# Editing a nanobody against Rpo11

The target is DNA-directed RNA polymerase subunit Rpo11: MGRCMKITILKKEKDYLEFTVEGENETLLEPLKNALLRDEAVEYANYYIRHPKLDHPVFYVKVIEGKPQNAVKRAARAVVNYYKELLNDFKMKSERYEN

The starting nanobody, numbered sequentially rather than by an antibody scheme: ELQLVESGGGLVQAGGSLTVSCAASGRTFSIDTWGWSRQAPGKERELVAVIIGGVVTIYADTVKGRFTISRDNAKNTLYLQMNSLKPEDTAMYYCAADLPDDPDYEYWGQGTQVTVSG

The two are predicted to dock like this:
Amino acid sequence: MGRCMKITILKKEKDYLEFTVEGENETLLEPLKNALLRDEAVEYANYYIRHPKLDHPVFYVKVIEGKPQNAVKRAARAVVNYYKELLNDFKMKSERYEN
Amino acid sequence: ELQLVESGGGLVQAGGSLTVSCAASGRTFSIDTWGWSRQAPGKERELVAVIIGGVVTIYADTVKGRFTISRDNAKNTLYLQMNSLKPEDTAMYYCAADLPDDPDYEYWGQGTQVTVSG
Repeated sequence: MGRCMKITILKKEKDYLEFTVEGENETLLEPLKNALLRDEAVEYANYYIRHPKLDHPVFYVKVIEGKPQNAVKRAARAVVNYYKELLNDFKMKSERYEN
Repeated sequence: ELQLVESGGGLVQAGGSLTVSCAASGRTFSIDTWGWSRQAPGKERELVAVIIGGVVTIYADTVKGRFTISRDNAKNTLYLQMNSLKPEDTAMYYCAADLPDDPDYEYWGQGTQVTVSG
């Protein structure tokens, strides 16, 4: 079971989406924002945290083409791939030191 | 080629539970994004739940807390556990997957019907 990040879609319109992000690793919030902003279909994206102890971050995204939920799927995949690359790079460096 | 086959649909009473499954064959080890969508008659297909990279889950608000997505890589099978079913959950449930080397092309199953009577 994946526990890094759980996304729940809150509000969906033709070209706009709001969603929450739950997870124990807050360091993925900025990577997710950056992944959305690098997407050519995304007009704007950001998040806010109303109360850190009570609320999960809320993201909002608007697209200029396509469906906004697809932009979120692409961004989530990019974040996962980035995280996997960091782990692999760390593993390769660890193996060299063990020799 | 990746092939997806759904199963486990059927008729269930409101408030009941049901598990649908999606068996994958072919290039199964490369599935990166794997999920469920559904389509009720006369409505557009909507995303229900997705697992990305085994660590990110996405749920539609309408099913959060009632549905749980999971995958078993040893069996090459994706599951959707549906609890507290409502008549509004009546739909054809489709399994879909993306591969990392072809991210613009989704693979879809033929669907399994879930009917919730009230």

All structures and outcomes here are computed predictions about the interface, not measurements.

## 1. p.Ile52Phe + p.Tyr59Val

Problem: Would you expect these edits to destabilise the complex?

Solution: Yes, likely severely. Binder Ile52 originally sits against the target helix at Lys73, Ala76 and Arg77, while binder Tyr59 lies against target Lys6. The variant has no reliable placement. Crowding by phenylalanine or loss of the tyrosine ring could be responsible.

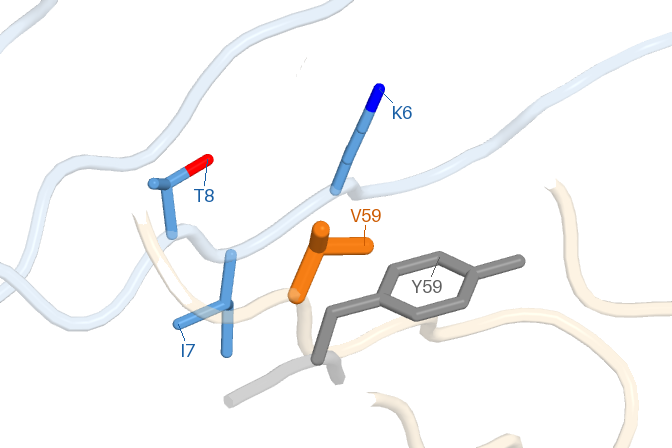
p.Tyr59Val near target Lys6, Ile7 and Thr8, with the old side chain gray, the new orange and target residues blue. Throughout, dashed lines are the polar contacts of just the one model drawn; the text goes by what most predictions agree on, which may be fewer bonds.

## 2. p.Gly53Thr + p.Asp98Glu

Problem: Is this variant predicted to bind better or worse than the baseline?

Solution: Neither; predicted binding is similar, so the baseline stays. Threonine meets target Arg77 and Val80, and the longer glutamate forms salt bridges to target Lys73 as well as Arg77. Lost packing at binder Ile52 and Val56 may offset these gains.

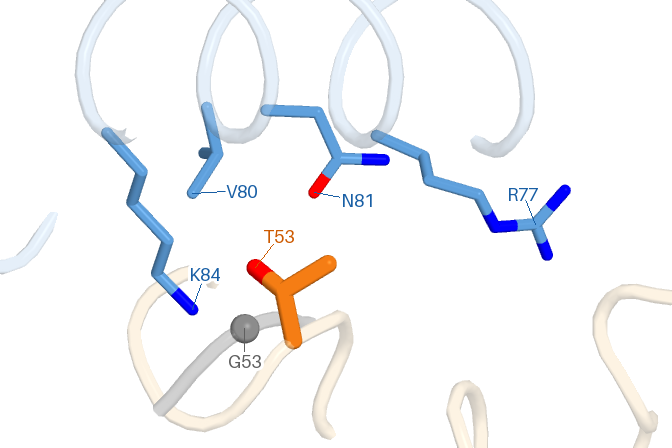
p.Gly53Thr near target Arg77 and Val80.

## 3. p.Val55Gly

Problem: Might this edit weaken predicted binding?

Solution: Yes, predicted binding is far weaker. In the binder's CDR2 loop, Val55 rests on target Cys4 and Val80 and pairs backbones with target Met5. Glycine removes the hydrophobic side chain and adds flexibility, which may explain why no dependable pose emerges.

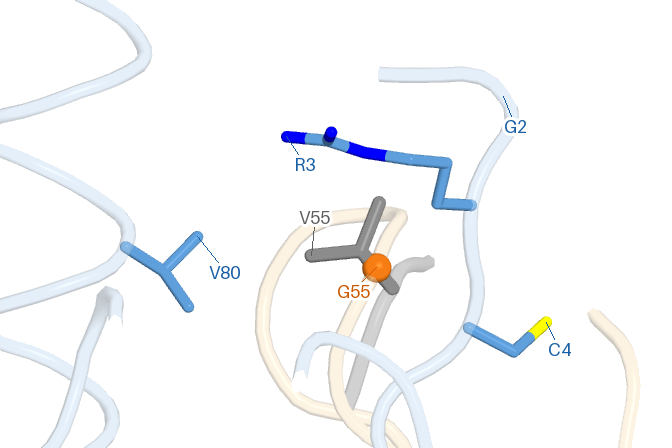
p.Val55Gly near target Cys4 and Val80.

## 4. p.Asp32Pro + p.Asp98Ser

Problem: Would you expect this pair to destabilise the complex?

Solution: Yes, likely by a lot. Both binder aspartates engage target Arg77, Asp98 through a salt bridge. Without them the docking becomes uncertain, perhaps because this basic patch loses two acidic partners or proline distorts CDR1.

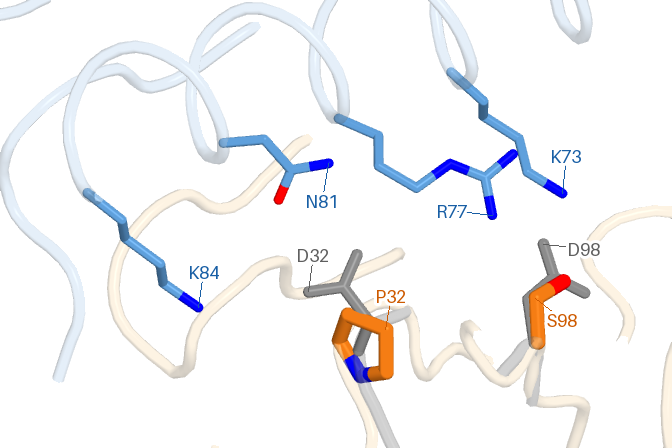
p.Asp32Pro + p.Asp98Ser overlaid on the earlier pose, near target Lys73 and Arg77.

## 5. p.Asp32Tyr + p.Gly53Leu

Problem: Should we expect better or worse binding than the baseline?

Solution: Far worse, by prediction. Binder Asp32 lies against target Arg77, and binder Gly53 grazes target Val80 and Lys84. Two bulkier side chains may crowd this helix, though no trustworthy pose remains to show it.

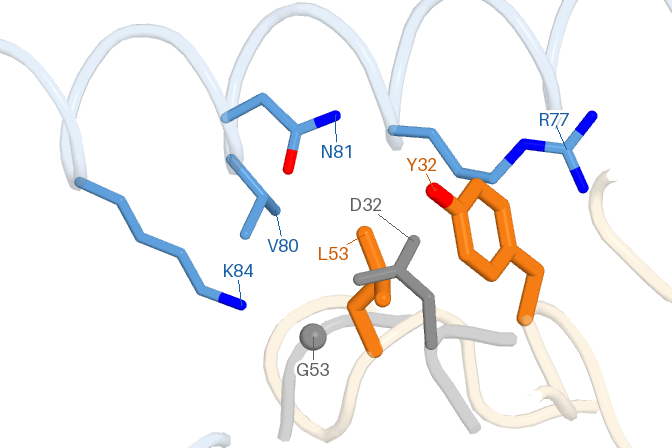
p.Asp32Tyr + p.Gly53Leu near target Arg77, Val80 and Lys84.

## 6. p.Val55Ile + p.Asp98Pro

Problem: Do these edits make a weaker predicted binder?

Solution: No, it is predicted to be stronger and becomes the baseline. Isoleucine keeps target Met5 and Val80 and trades Cys4 for Tyr83, plausibly filling the hydrophobic patch better. Proline gives up the salt bridge to target Arg77, while binder Asp104 gains one to target Arg74. Neither edit can take sole credit.

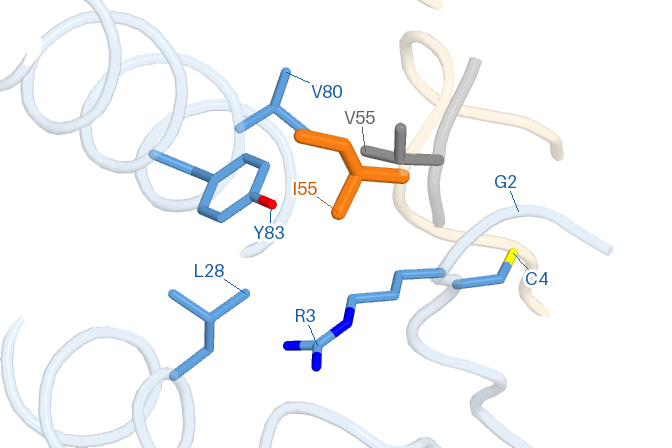
p.Val55Ile near target Cys4, Val80 and Tyr83.

## 7. p.Thr33Ile + p.Glu106Tyr

Problem: Is this pair likely to destabilise the complex?

Solution: Yes, the predicted loss is large. Binder Thr33 only brushes target Arg77, while binder Glu106 pairs with target Lys73. The variant cannot be placed reliably; extra bulk or the missing charge could be the cause.

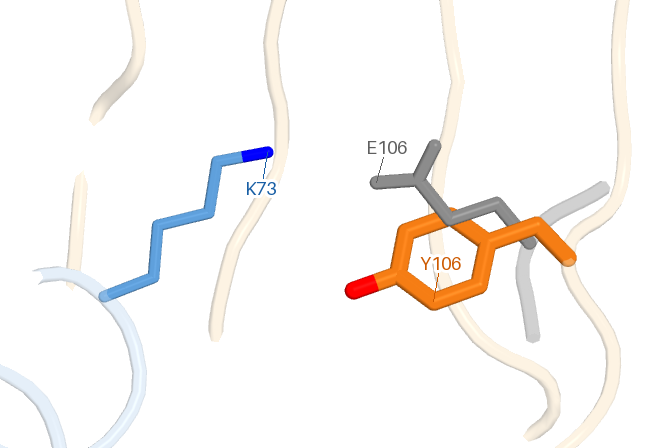
p.Glu106Tyr overlaid on the earlier pose, near target Lys73.

## 8. p.Tyr59Trp

Problem: Does modelled binding get better or worse?

Solution: Better, in the model, and Trp59 joins the baseline. Like tyrosine, it rests on target Lys6 and makes backbone hydrogen bonds to target Ile7 and Ile9. Binder Asp61 gains contact with target Thr8. The broader ring may cover the lysine's hydrocarbon stem more fully.

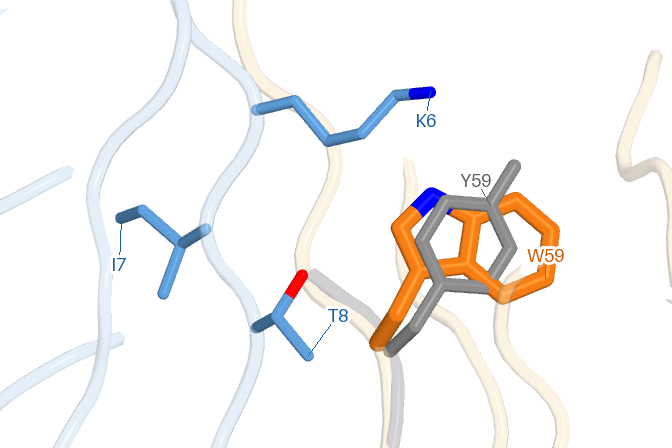
p.Tyr59Trp near target Lys6, Ile7 and Thr8.

## 9. p.Thr33Val + p.Trp59Tyr

Problem: Might these edits weaken predicted binding?

Solution: Yes, predicted binding falls sharply, leaving no convincing pose. Restoring Tyr59 alone would recreate variant 6, which docks, so valine is implicated. It resembles threonine in shape, suggesting that binder Thr33's hydroxyl matters despite its slight contact with target Arg77.

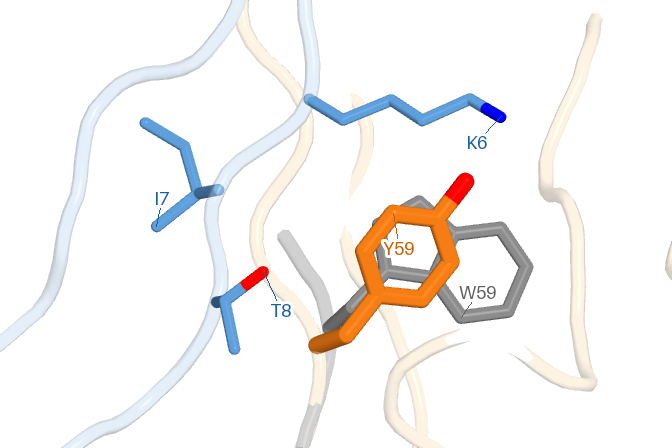
p.Trp59Tyr near target Lys6, Ile7 and Thr8.

## 10. p.Ile55Val + p.Trp59Tyr

Problem: Would you expect these reversions to destabilise the complex?

Solution: Yes, it is likely destabilised. In the current baseline, binder Ile55 touches target Cys4, Val80, Tyr83 and Lys84; of these, valine keeps only Val80. Tyrosine preserves tryptophan's contacts, but variant 8 suggests it shares the cost.

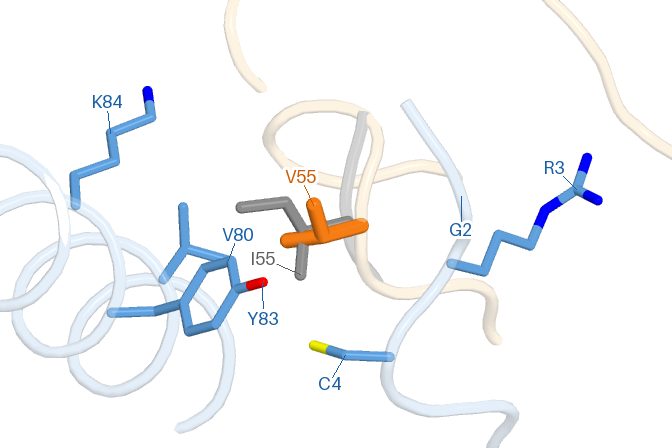
p.Ile55Val near target Cys4, Val80, Tyr83 and Lys84.

## 11. p.Thr33Asn + p.Ile52Phe

Problem: Is predicted binding better or worse than the baseline's?

Solution: The prediction is far worse. Binder Ile52 nestles against target Ala76, Arg77 and Val80, where a rigid ring may not fit. Docking is uncertain, as in variant 1, but replacing Thr33 could also explain that.

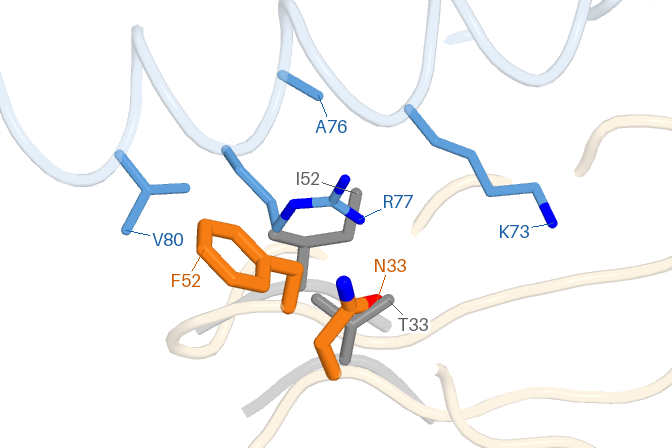
p.Thr33Asn + p.Ile52Phe overlaid on the earlier pose, near target Ala76, Arg77 and Val80.

## 12. p.Gly54Ser + p.Trp59Tyr

Problem: Should we expect a weaker binder from this pair?

Solution: Yes, it is modelled as weaker. Serine finds no lasting partner, and several contacts disappear, including binder Lys64's salt bridge to target Glu22. Losing tryptophan may be enough to explain the decline.

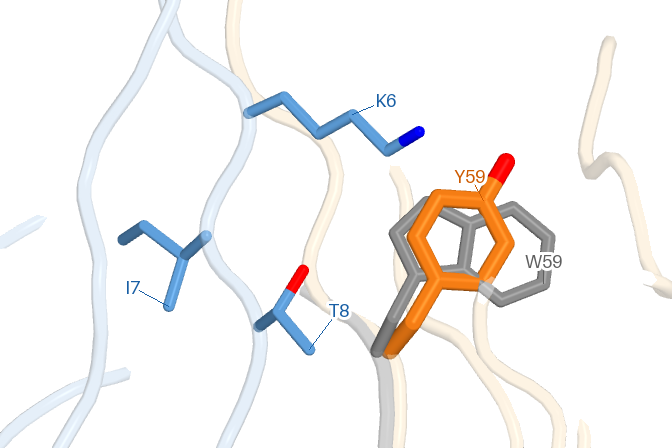
p.Trp59Tyr beside target Lys6, Ile7 and Thr8.

## 13. p.Gly53Asp + p.Pro98Glu

Problem: Would you expect these edits to destabilise the complex?

Solution: No, it is likely stabilised, and both enter the baseline. Where glycine hardly reached, binder Asp53 lies against target Val80 and forms a salt bridge with target Lys84. Binder Glu98 replaces an unengaged proline and bridges target Lys73 and Arg77. Binder Asp32 and Leu99 also gain bonds to that arginine, although binder Asp104 loses target Arg74. Matching acids to this basic helix plausibly explains the joint gain.

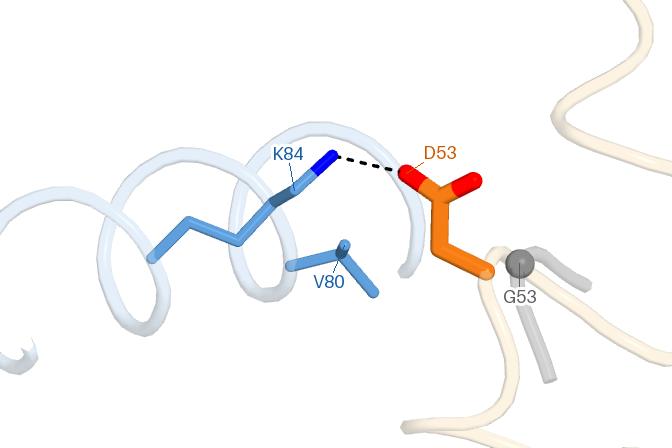
p.Gly53Asp near target Val80 and Lys84.

## 14. p.Thr33Pro + p.Asp104Asn

Problem: Would you predict better or worse binding?

Solution: Computed binding is worse. Binder Thr33 now touches target Lys73 and hydrogen-bonds to target Arg77; proline, lacking a hydroxyl, merely skims the arginine. Asparagine loses a faint contact with target Arg74. Proline seems the likelier cause, but is not tested alone.

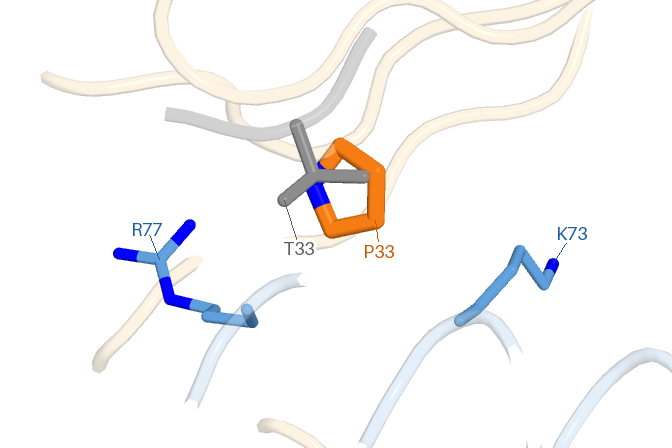
p.Thr33Pro near target Lys73 and Arg77.

## 15. p.Glu106Thr

Problem: Might this edit make a weaker predicted binder?

Solution: Not weaker, just about equivalent in the prediction, so the baseline keeps Glu106. Threonine gives up the salt bridge to target Lys73. Binder Glu98 also pairs with that lysine, perhaps making a second acid dispensable.

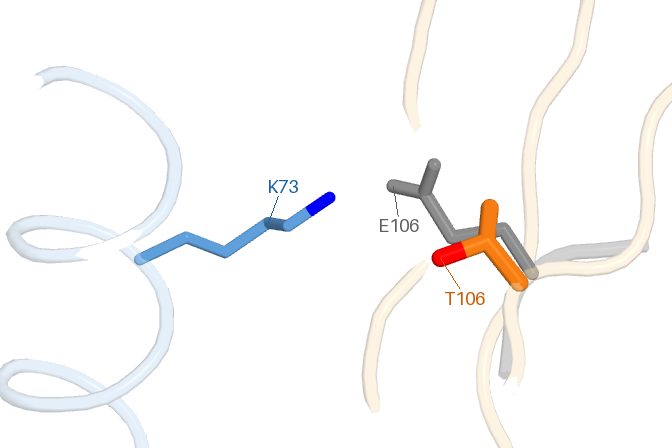
p.Glu106Thr near target Lys73.

## 16. p.Asp53Asn + p.Thr57Ala

Problem: Are these edits likely to destabilise the complex?

Solution: Yes, predicted stability drops. Neutral asparagine keeps target Val80 but loses the salt bridge to target Lys84. Alanine retains backbone bonds to target Met5 and Ile7 but no longer reaches target Tyr97. Either loss could matter.

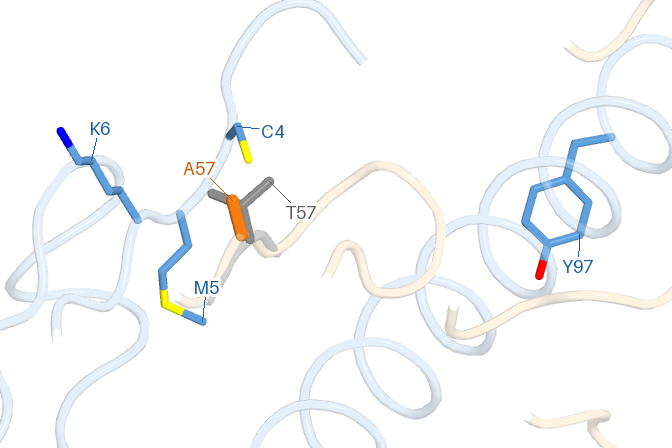
p.Thr57Ala near target Met5 and Tyr97.

## 17. p.Val56Gly + p.Leu99Gly

Problem: Is this variant expected to bind better or worse?

Solution: Far worse, in the model. Binder Val56 sits between target Met5, Ile7 and Val80, while binder Leu99's backbone bonds to target Arg77. Two glycines may hollow out the interface and loosen the loops, consistent with the unresolved docking.

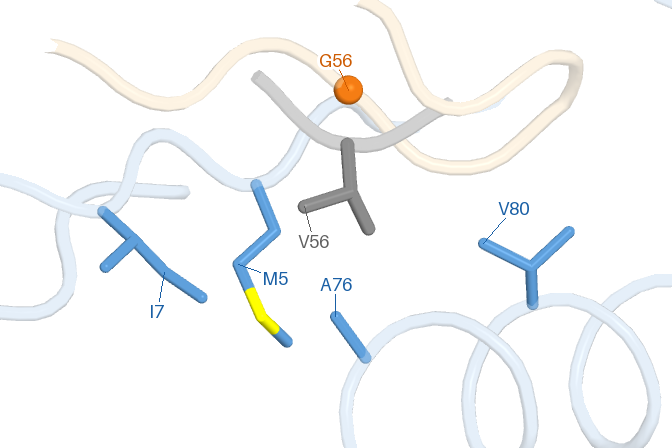
p.Val56Gly overlaid on the earlier pose, near target Met5, Ile7 and Val80.

## 18. p.Ile52Leu + p.Ile58Arg

Problem: Does this pair weaken predicted binding?

Solution: Yes, predicted binding is much weaker, with no credible placement. Binder Ile58 contacts target Ile7, Ile9 and Lys73, so arginine would bring positive charge to a greasy spot beside a lysine. Leucine's different branching may also fit the helix poorly.

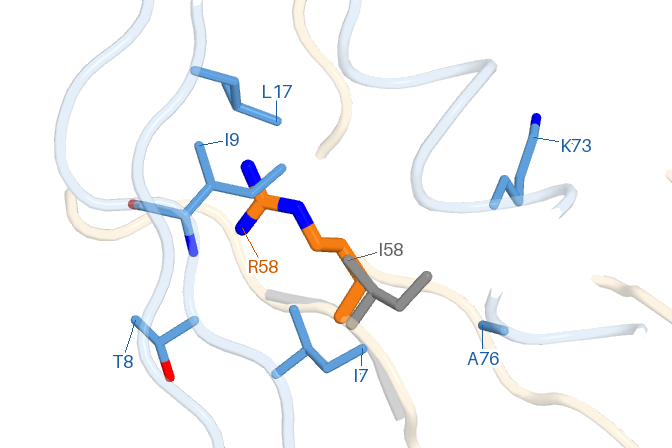
p.Ile58Arg overlaid on the earlier pose, near target Ile7, Ile9 and Lys73.

## What Rpo11 wants from a binder

The best design is variant 13, predicted to bind far better than the start. It carries p.Gly53Asp + p.Val55Ile + p.Tyr59Trp + p.Asp98Glu.

Its sequence: ELQLVESGGGLVQAGGSLTVSCAASGRTFSIDTWGWSRQAPGKERELVAVIIDGIVTIWADTVKGRFTISRDNAKNTLYLQMNSLKPEDTAMYYCAAELPDDPDYEYWGQGTQVTVSG

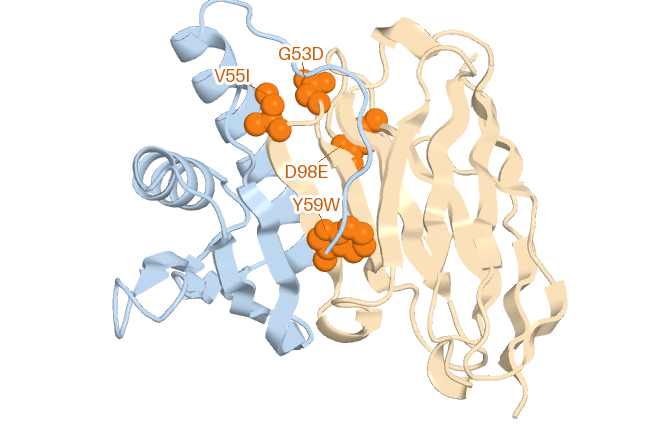
The final complex, with the target pale blue, the binder pale orange and side chains that differ from the start as orange spheres.

The predictions favor a CDR2 that pairs its backbone, at positions 55, 57 and 59, with target Met5, Ile7 and Ile9. Branched hydrophobic side chains at binder positions 52, 55, 56 and 58 cover the surface between that strand and the helix, and tryptophan is preferred to tyrosine at 59.

They also favor acids facing the basic helix: binder Asp53 for target Lys84, binder Asp32 for target Arg77, and binder Glu98 for target Lys73 and Arg77. With these present, binder Glu106 appears optional.

The predictions argue against glycine at binder position 55 and against replacing Thr33, since every variant that does so fares worse. On the less certain evidence of paired edits, they also discourage replacing binder Asp32 or Ile52, glycine at 56 and positive charge at 58.